Shaping a minibinder against a bacterial integrase core domain

The site on this bacterial integrase core domain protein poses a mixed chemical problem. Exposed tryptophan, proline, methionine and leucine offer nonpolar surface, but among them lie serine, asparagines and charged groups that need polar partners or water. An 83-residue helical minibinder has to accommodate both kinds of chemistry at once.

Target sequence: MKEESLVVKIRRRRKYNSYQGELSMAPENLFNRDFHADKPNEKWLTDITEFSIPSGKGYLSPAIDCFDGMPVSWRMGVSPNANLVNAMLRDAVNTLDPEEKAMIHSDRGCHYQWPEWIKIVNDAGLTRSMSRKGCSPDNAACEGFFGHLKNEMFYNRSWEGCSIAELKCEIDSYIRWYCTDRIKSTLGGLSPLQHRKELGVAV

Starting binder: QEEDEEEEREQFKKEMKQMLPFMEGKVKAYGSEELEELYEEFYRDMMRIADAGMDVDDAYDAADKIYQKFMDEVEDVLEEERQ

Modelled complex:
Amino acid sequence: MKEESLVVKIRRRRKYNSYQGELSMAPENLFNRDFHADKPNEKWLTDITEFSIPSGKGYLSPAIDCFDGMPVSWRMGVSPNANLVNAMLRDAVNTLDPEEKAMIHSDRGCHYQWPEWIKIVNDAGLTRSMSRKGCSPDNAACEGFFGHLKNEMFYNRSWEGCSIAELKCEIDSYIRWYCTDRIKSTLGGLSPLQHRKELGVAV
Amino acid sequence: QEEDEEEEREQFKKEMKQMLPFMEGKVKAYGSEELEELYEEFYRDMMRIADAGMDVDDAYDAADKIYQKFMDEVEDVLEEERQ
Repeated sequence: MKEESLVVKIRRRRKYNSYQGELSMAPENLFNRDFHADKPNEKWLTDITEFSIPSGKGYLSPAIDCFDGMPVSWRMGVSPNANLVNAMLRDAVNTLDPEEKAMIHSDRGCHYQWPEWIKIVNDAGLTRSMSRKGCSPDNAACEGFFGHLKNEMFYNRSWEGCSIAELKCEIDSYIRWYCTDRIKSTLGGLSPLQHRKELGVAV
Repeated sequence: QEEDEEEEREQFKKEMKQMLPFMEGKVKAYGSEELEELYEEFYRDMMRIADAGMDVDDAYDAADKIYQKFMDEVEDVLEEERQ
């Protein structure tokens, strides 16, 4: 009688714990506010930001390297959805050497829990990290990058008569300039690519 | 241009064909009648999107909302059972 009760209790406990973990698409927060990286492609942050202009809205989805704040990939679209972020992630994965296994951190947006997102991560051997439920996202590198982009390129100009396609071109040009030429004091007065070249890191 | 749209529609359909049986399998393996009811509503909503013939970005937007609603409901059920 006691053994039957124990067996039932064990099977119930194992059933719930095991299947609950499999049904949840959100991983643990593996960054735990530690955004330091010793080299490129160890820790990536991602988020989506909106640009509103008279002709509509544009959205930017980048992957930002915690090592130096460099956007390793980015995509722009008219909707902040799974298609946008998956395209961005495919581009980011394509920049990796086979040995590089980045950890990618995001908020709990449903697009970052999409099965195709998880499949792209798993197929590349990467690791997912997400903010905890009910906690503020911890995404300082993305916030800093978006702030620079918006203050330097977006807010101090008129977008009257401009299309979303033109906005996308301006954002793309800014990001390429950011990588190649924009000097950062945190990198000793070098751009992200200049800094990587001085370190002898593959670009 | 028309070919790029067709490729995106095919990718969306491929993702739906992968997602729906995957989620059904997880829900049935868990064995909760409440989760099975939530899945049935989720399935109907997703099939409505797949059959609507809408622009692919609109289809992804609608699917994201349906997926978010389902995942929130699942998480609520699982949290209640933990307590």

All structures and binding effects here are computed estimates that only experiments could confirm. Each mutant is made from, and compared with, the baseline, meaning the best design so far. Edits always refer to binder residues.

The first mutant carries Y60Q, replacing a helix 3 tyrosine that rests against target N81, N83 and W114. It is predicted to bind worse, and the starting design remains the baseline. The mutant has no reliably modelled position on the target. Glutamine can still hydrogen bond, so the loss may lie in the ring's broad packing surface.

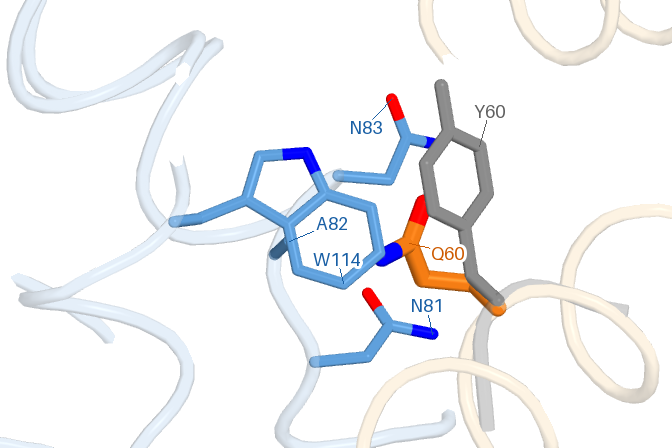
Y60Q overlaid on the baseline pose near target N81, N83 and W114, with the old side chain gray, the new one orange and target residues blue. Dashes in these pictures mark polar contacts in a single prediction; the text goes by what most predictions agree on, which may be fewer bonds.

M47E changes a helix 2 methionine that makes no lasting contact with the target. The modelled interface improves, and this mutant becomes the baseline. The glutamate makes no lasting contact either, but the binder shifts. Binder E8 now reaches target V78 and S79, while binder E15 hydrogen bonds to the backbone of target A82, giving up a hydrogen bond to target W114 and moving away from the like charge of target E116. The benefit appears indirect, and the contacts do not reveal how the edit causes it.

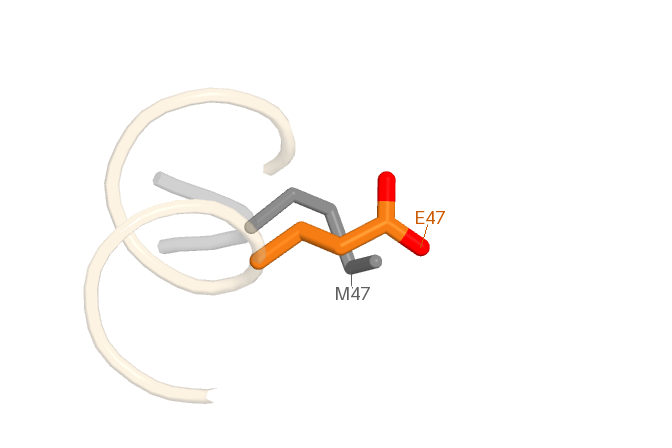
M47E with the earlier binder overlaid on the mutant's pose, and no target residue near enough to draw.

D64R and Y67W come together on helix 3. The aspartate hydrogen bonds to the backbone of target C110, and the tyrosine lies against target C110 and Q113, hydrogen bonding to the latter. The pair is predicted to weaken binding and is dropped. Both new side chains touch target C110 and the tryptophan also reaches target W114, but both hydrogen bonds disappear. Added bulk or the reversed charge could be responsible.

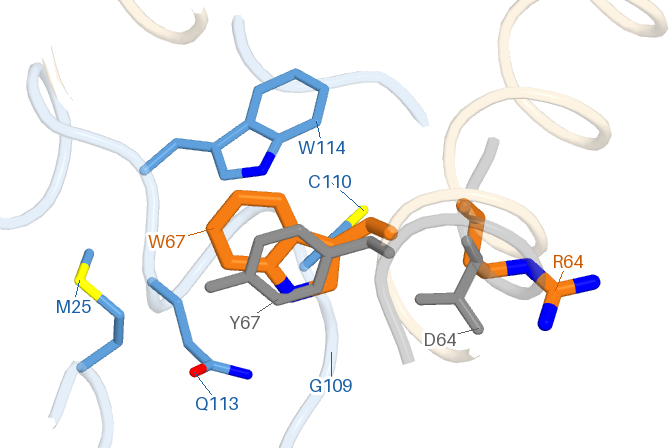
D64R and Y67W beside target C110, Q113 and W114.

The next mutant combines Q11L, at a helix 1 glutamine that only grazes target N81 and N83, with Y60N, at the tyrosine that now covers target S79, P80 and N81. The modelled interaction gets much weaker, and no dependable placement emerges. Losing the ring is a plausible cause, although the leucine may contribute.

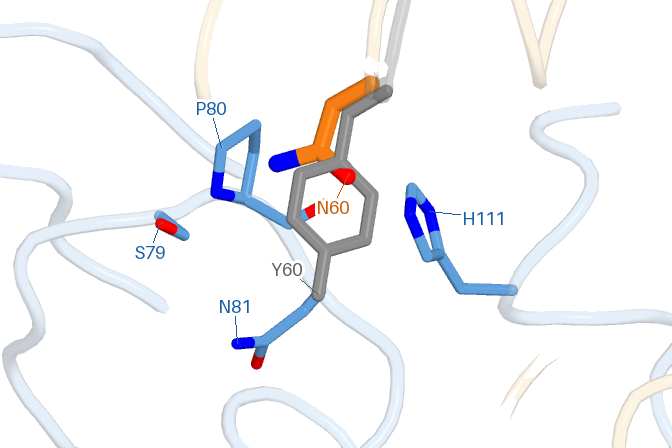
Y60N overlaid on the baseline pose near target S79, P80 and N81.

K26F replaces a helix 1 lysine that hydrogen bonds to the backbone of target E22 and leans on target M25. It comes with R82Y, at a helix 3 arginine that just brushes target Q20. This mutant is predicted to bind worse, and its position on the target is uncertain. Phenylalanine cannot donate the lysine's hydrogen bond, which may matter, but the two edits are not separated.

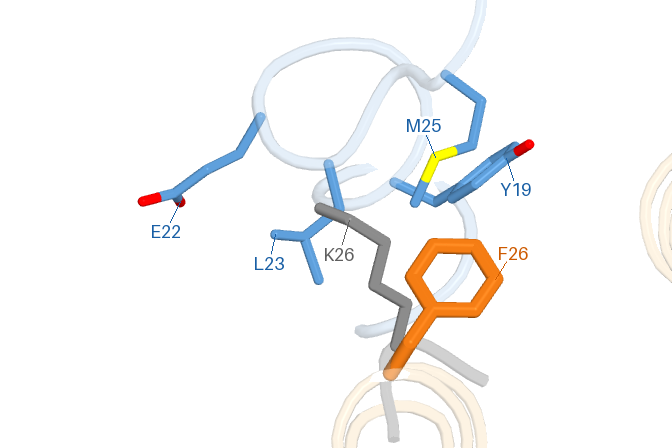
K26F beside target E22, L23 and M25.

E15Q and E81L each remove a negative charge. Binder E15, on helix 1, hydrogen bonds to the backbone at target A82 and N83 and touches target A82 and W114, while binder E81, on helix 3, rests on target Y16. Predicted binding is about the same, so the baseline stands. In a shifted pose, the glutamine keeps the packing and hydrogen bonds to target N83, and the leucine's backbone bonds to target Y16. Contacts gained and lost elsewhere may roughly cancel.

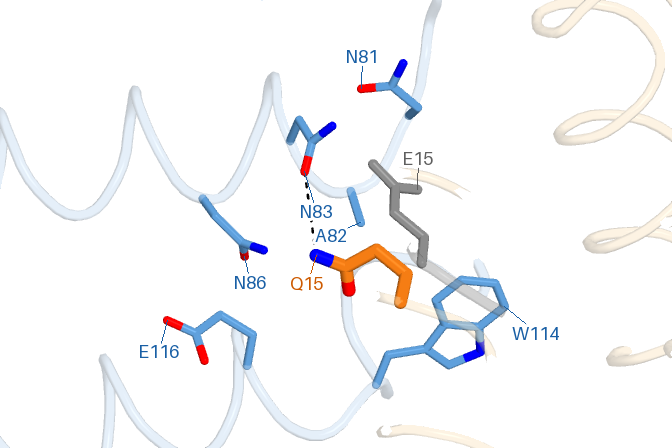
E15Q among target A82, N83, W114 and E116.

K26M again replaces the lysine that bonds to target E22, this time alongside D72L, at a helix 3 aspartate that forms a salt bridge with target K133. The modelled interface deteriorates sharply, leaving no trustworthy pose. Methionine has roughly the reach of lysine but lacks its charged tip, and leucine cannot pair with a charge. Either polar loss could explain the result.

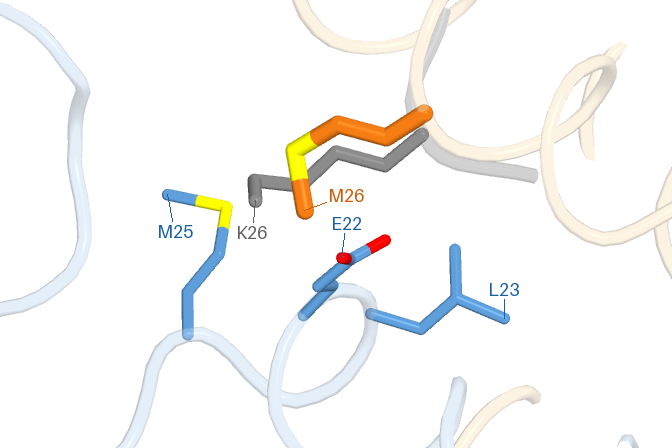
K26M next to target E22, L23 and M25.

Y60Q returns on its own, now in the M47E background, where the tyrosine lies across target S79, P80 and N81. It is predicted to weaken binding greatly, and the binder again finds no clear placement. As a single edit, it shows that the model depends on this tyrosine in both backgrounds, probably for its flat packing face.

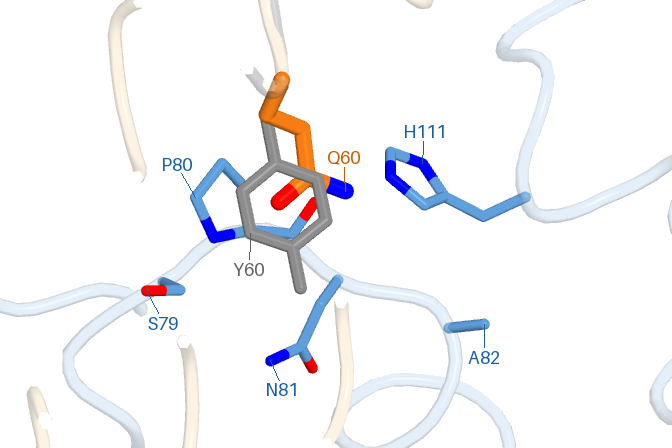
Y60Q overlaid on the baseline pose by target S79, P80 and N81.

E15L and M16H alter neighbors on helix 1, the glutamate that bonds to the backbone at target A82 and N83 and a methionine that sits against target W114. The mutant is predicted to bind far worse, with no credible pose. Leucine cannot make those hydrogen bonds, and histidine is more polar and less adaptable than methionine against a tryptophan ring. Both are reasonable suspects.

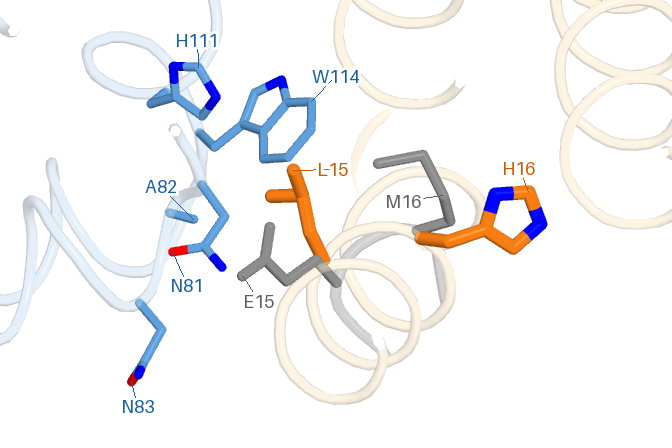
E15L and M16H overlaid on the baseline pose near target A82, N83 and W114.

L35I changes a helix 2 leucine at the fringe of target L23, and D57E lengthens a helix 3 aspartate that touches and hydrogen bonds to target Y59. The modelled interaction is essentially unchanged, and neither edit is kept. The isoleucine makes no persistent contact. The glutamate retains the hydrogen bond and adds a salt bridge to target K57, but also approaches the like charge of target E50. That repulsion, with some packing lost on target L23 and M25, may offset the gain.

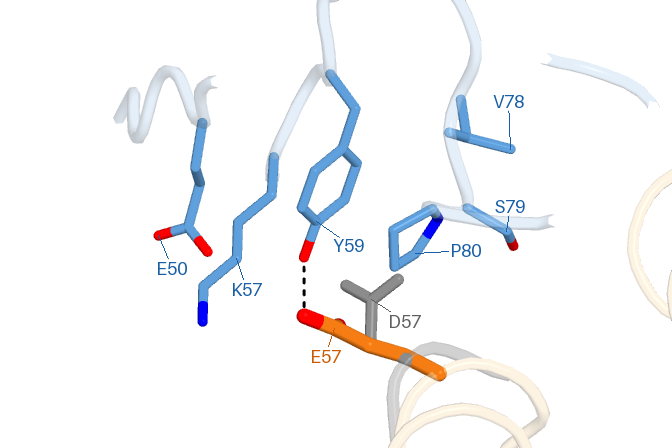
D57E near target E50, K57 and Y59.

F22I replaces a helix 1 phenylalanine in contact with target M25 and P115, while Y60H replaces the tyrosine over target S79, P80 and N81. The pair is predicted to weaken binding, and the mutant cannot be placed with confidence. Both edits shrink a large aromatic side chain, so reduced packing is a likely cause, though it cannot be assigned to one position.

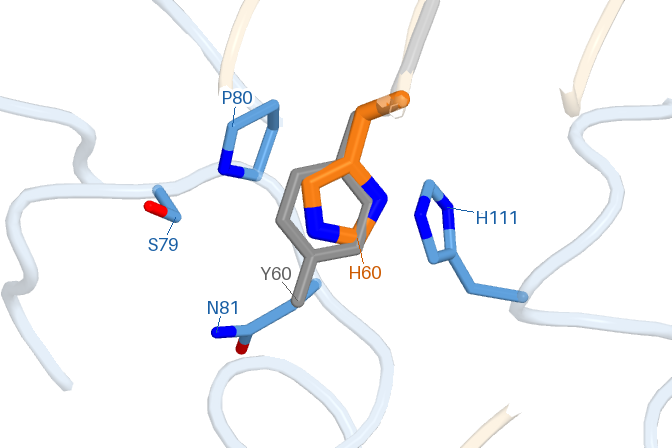
Y60H overlaid on the baseline pose beside target S79, P80 and N81.

Another mutant pairs Y60Q with E81L, changing the residues that rest on target S79 through N81 and on target Y16, respectively. The modelled interaction gets far weaker, without a settled pose. This matches Y60Q alone on the same baseline, suggesting that the leucine cannot make up for the missing ring.

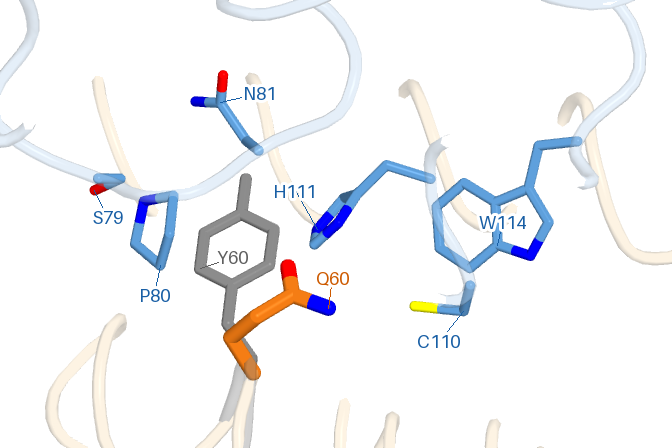
Y60Q overlaid on the baseline pose near target S79, P80, N81 and W114.

E15Q now appears alone, turning the acid that bonds to the backbone at target A82 and N83 into an amide of similar size. This mutant is predicted to bind much worse and has no reliable pose. The charged group may be the better partner for that backbone, yet the same edit was tolerated alongside E81L. Its effect seems to depend on context, in a way the contacts do not explain.

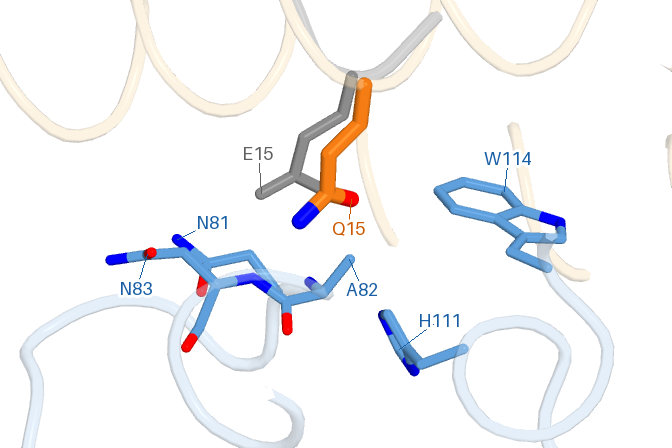
E15Q overlaid on the baseline pose among target A82, N83 and W114.

Q18L changes a helix 1 glutamine that only skims target P115. With it, Y67F removes the hydroxyl from the tyrosine that touches target C110 and hydrogen bonds to target Q113. The modelled interface improves, and both edits enter the baseline. The leucine settles against target P115 and K119, and the phenylalanine spans target C110, Q113, W114 and P115. The pose also shifts: binder E8 lets go, and binder E15 trades its bond to target A82 for a salt bridge with target R90, close to target E116. Fuller nonpolar cover of target P115 is a likely benefit, though neither edit can be credited alone. The earlier tryptophan at position 67 also reached target W114, so that contact by itself guarantees nothing.

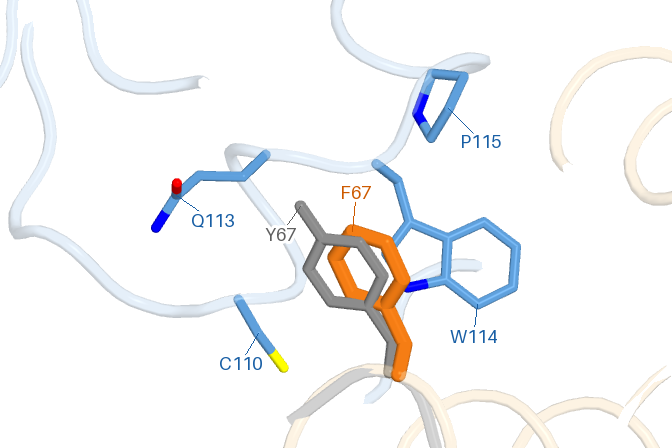
Y67F beside target C110, Q113, W114 and P115, with the earlier binder overlaid on the mutant's pose.

D57E and D61N sit a turn apart on helix 3. In the current pose, binder D57 hardly reaches target N81 and N83, while binder D61 hydrogen bonds to target S79 and N81. The pair is predicted to strengthen binding and is carried forward. The longer glutamate lies against target V78 and hydrogen bonds to target S79 and N81, and the asparagine keeps the aspartate's bonds. Extra reach may help, as may avoiding two adjacent negative charges. D57E brought no net gain earlier, when it had a different companion edit and faced different target residues.

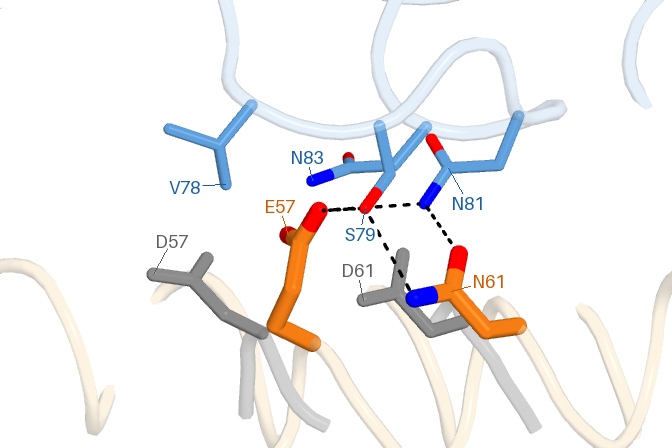
D57E and D61N near target V78, S79, N81 and N83.

This mutant is the best design overall. It carries Q18L, M47E, D57E, D61N and Y67F, has a confidently modelled interface, and is predicted to bind far better than the starting binder.

Final binder: QEEDEEEEREQFKKEMKLMLPFMEGKVKAYGSEELEELYEEFYRDMERIADAGMDVEDAYNAADKIFQKFMDEVEDVLEEERQ

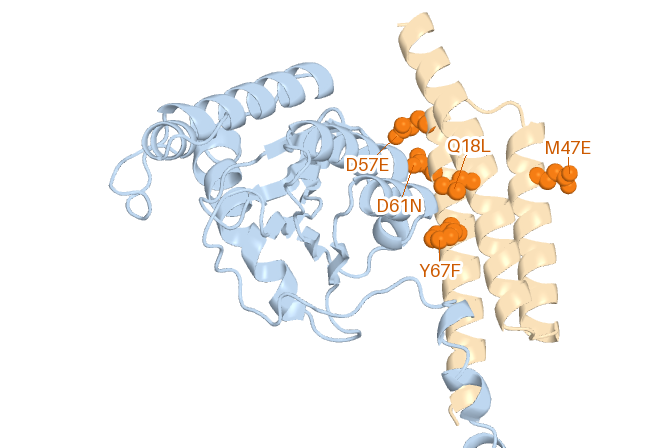
The whole final complex, with the target pale blue, the binder pale orange and side chains that differ from the start as orange spheres.

The predictions favor a nonpolar center on target W114 and P115, covered by binder M16, L18, M19 and F67, with binder F22 extending it to target M25. Around that center they favor polar partners: binder E57 and N61 for target S79 and N81, binder D64 for the backbone of target A82, binder E15 for target R90, and binder K26 for the backbone of target E22. Acids on helix 3, finally E75 and E79, pair with target K133. Tyrosine is preferred at binder position 60, where every mutant with a smaller polar residue fares worse, and glutamate at position 47 helps from outside the interface. The models argue against shrinking Y60 or neutralizing E15 on its own and, less firmly because those edits came in pairs, against making position 26 or 72 nonpolar or enlarging positions 64 and 67 together.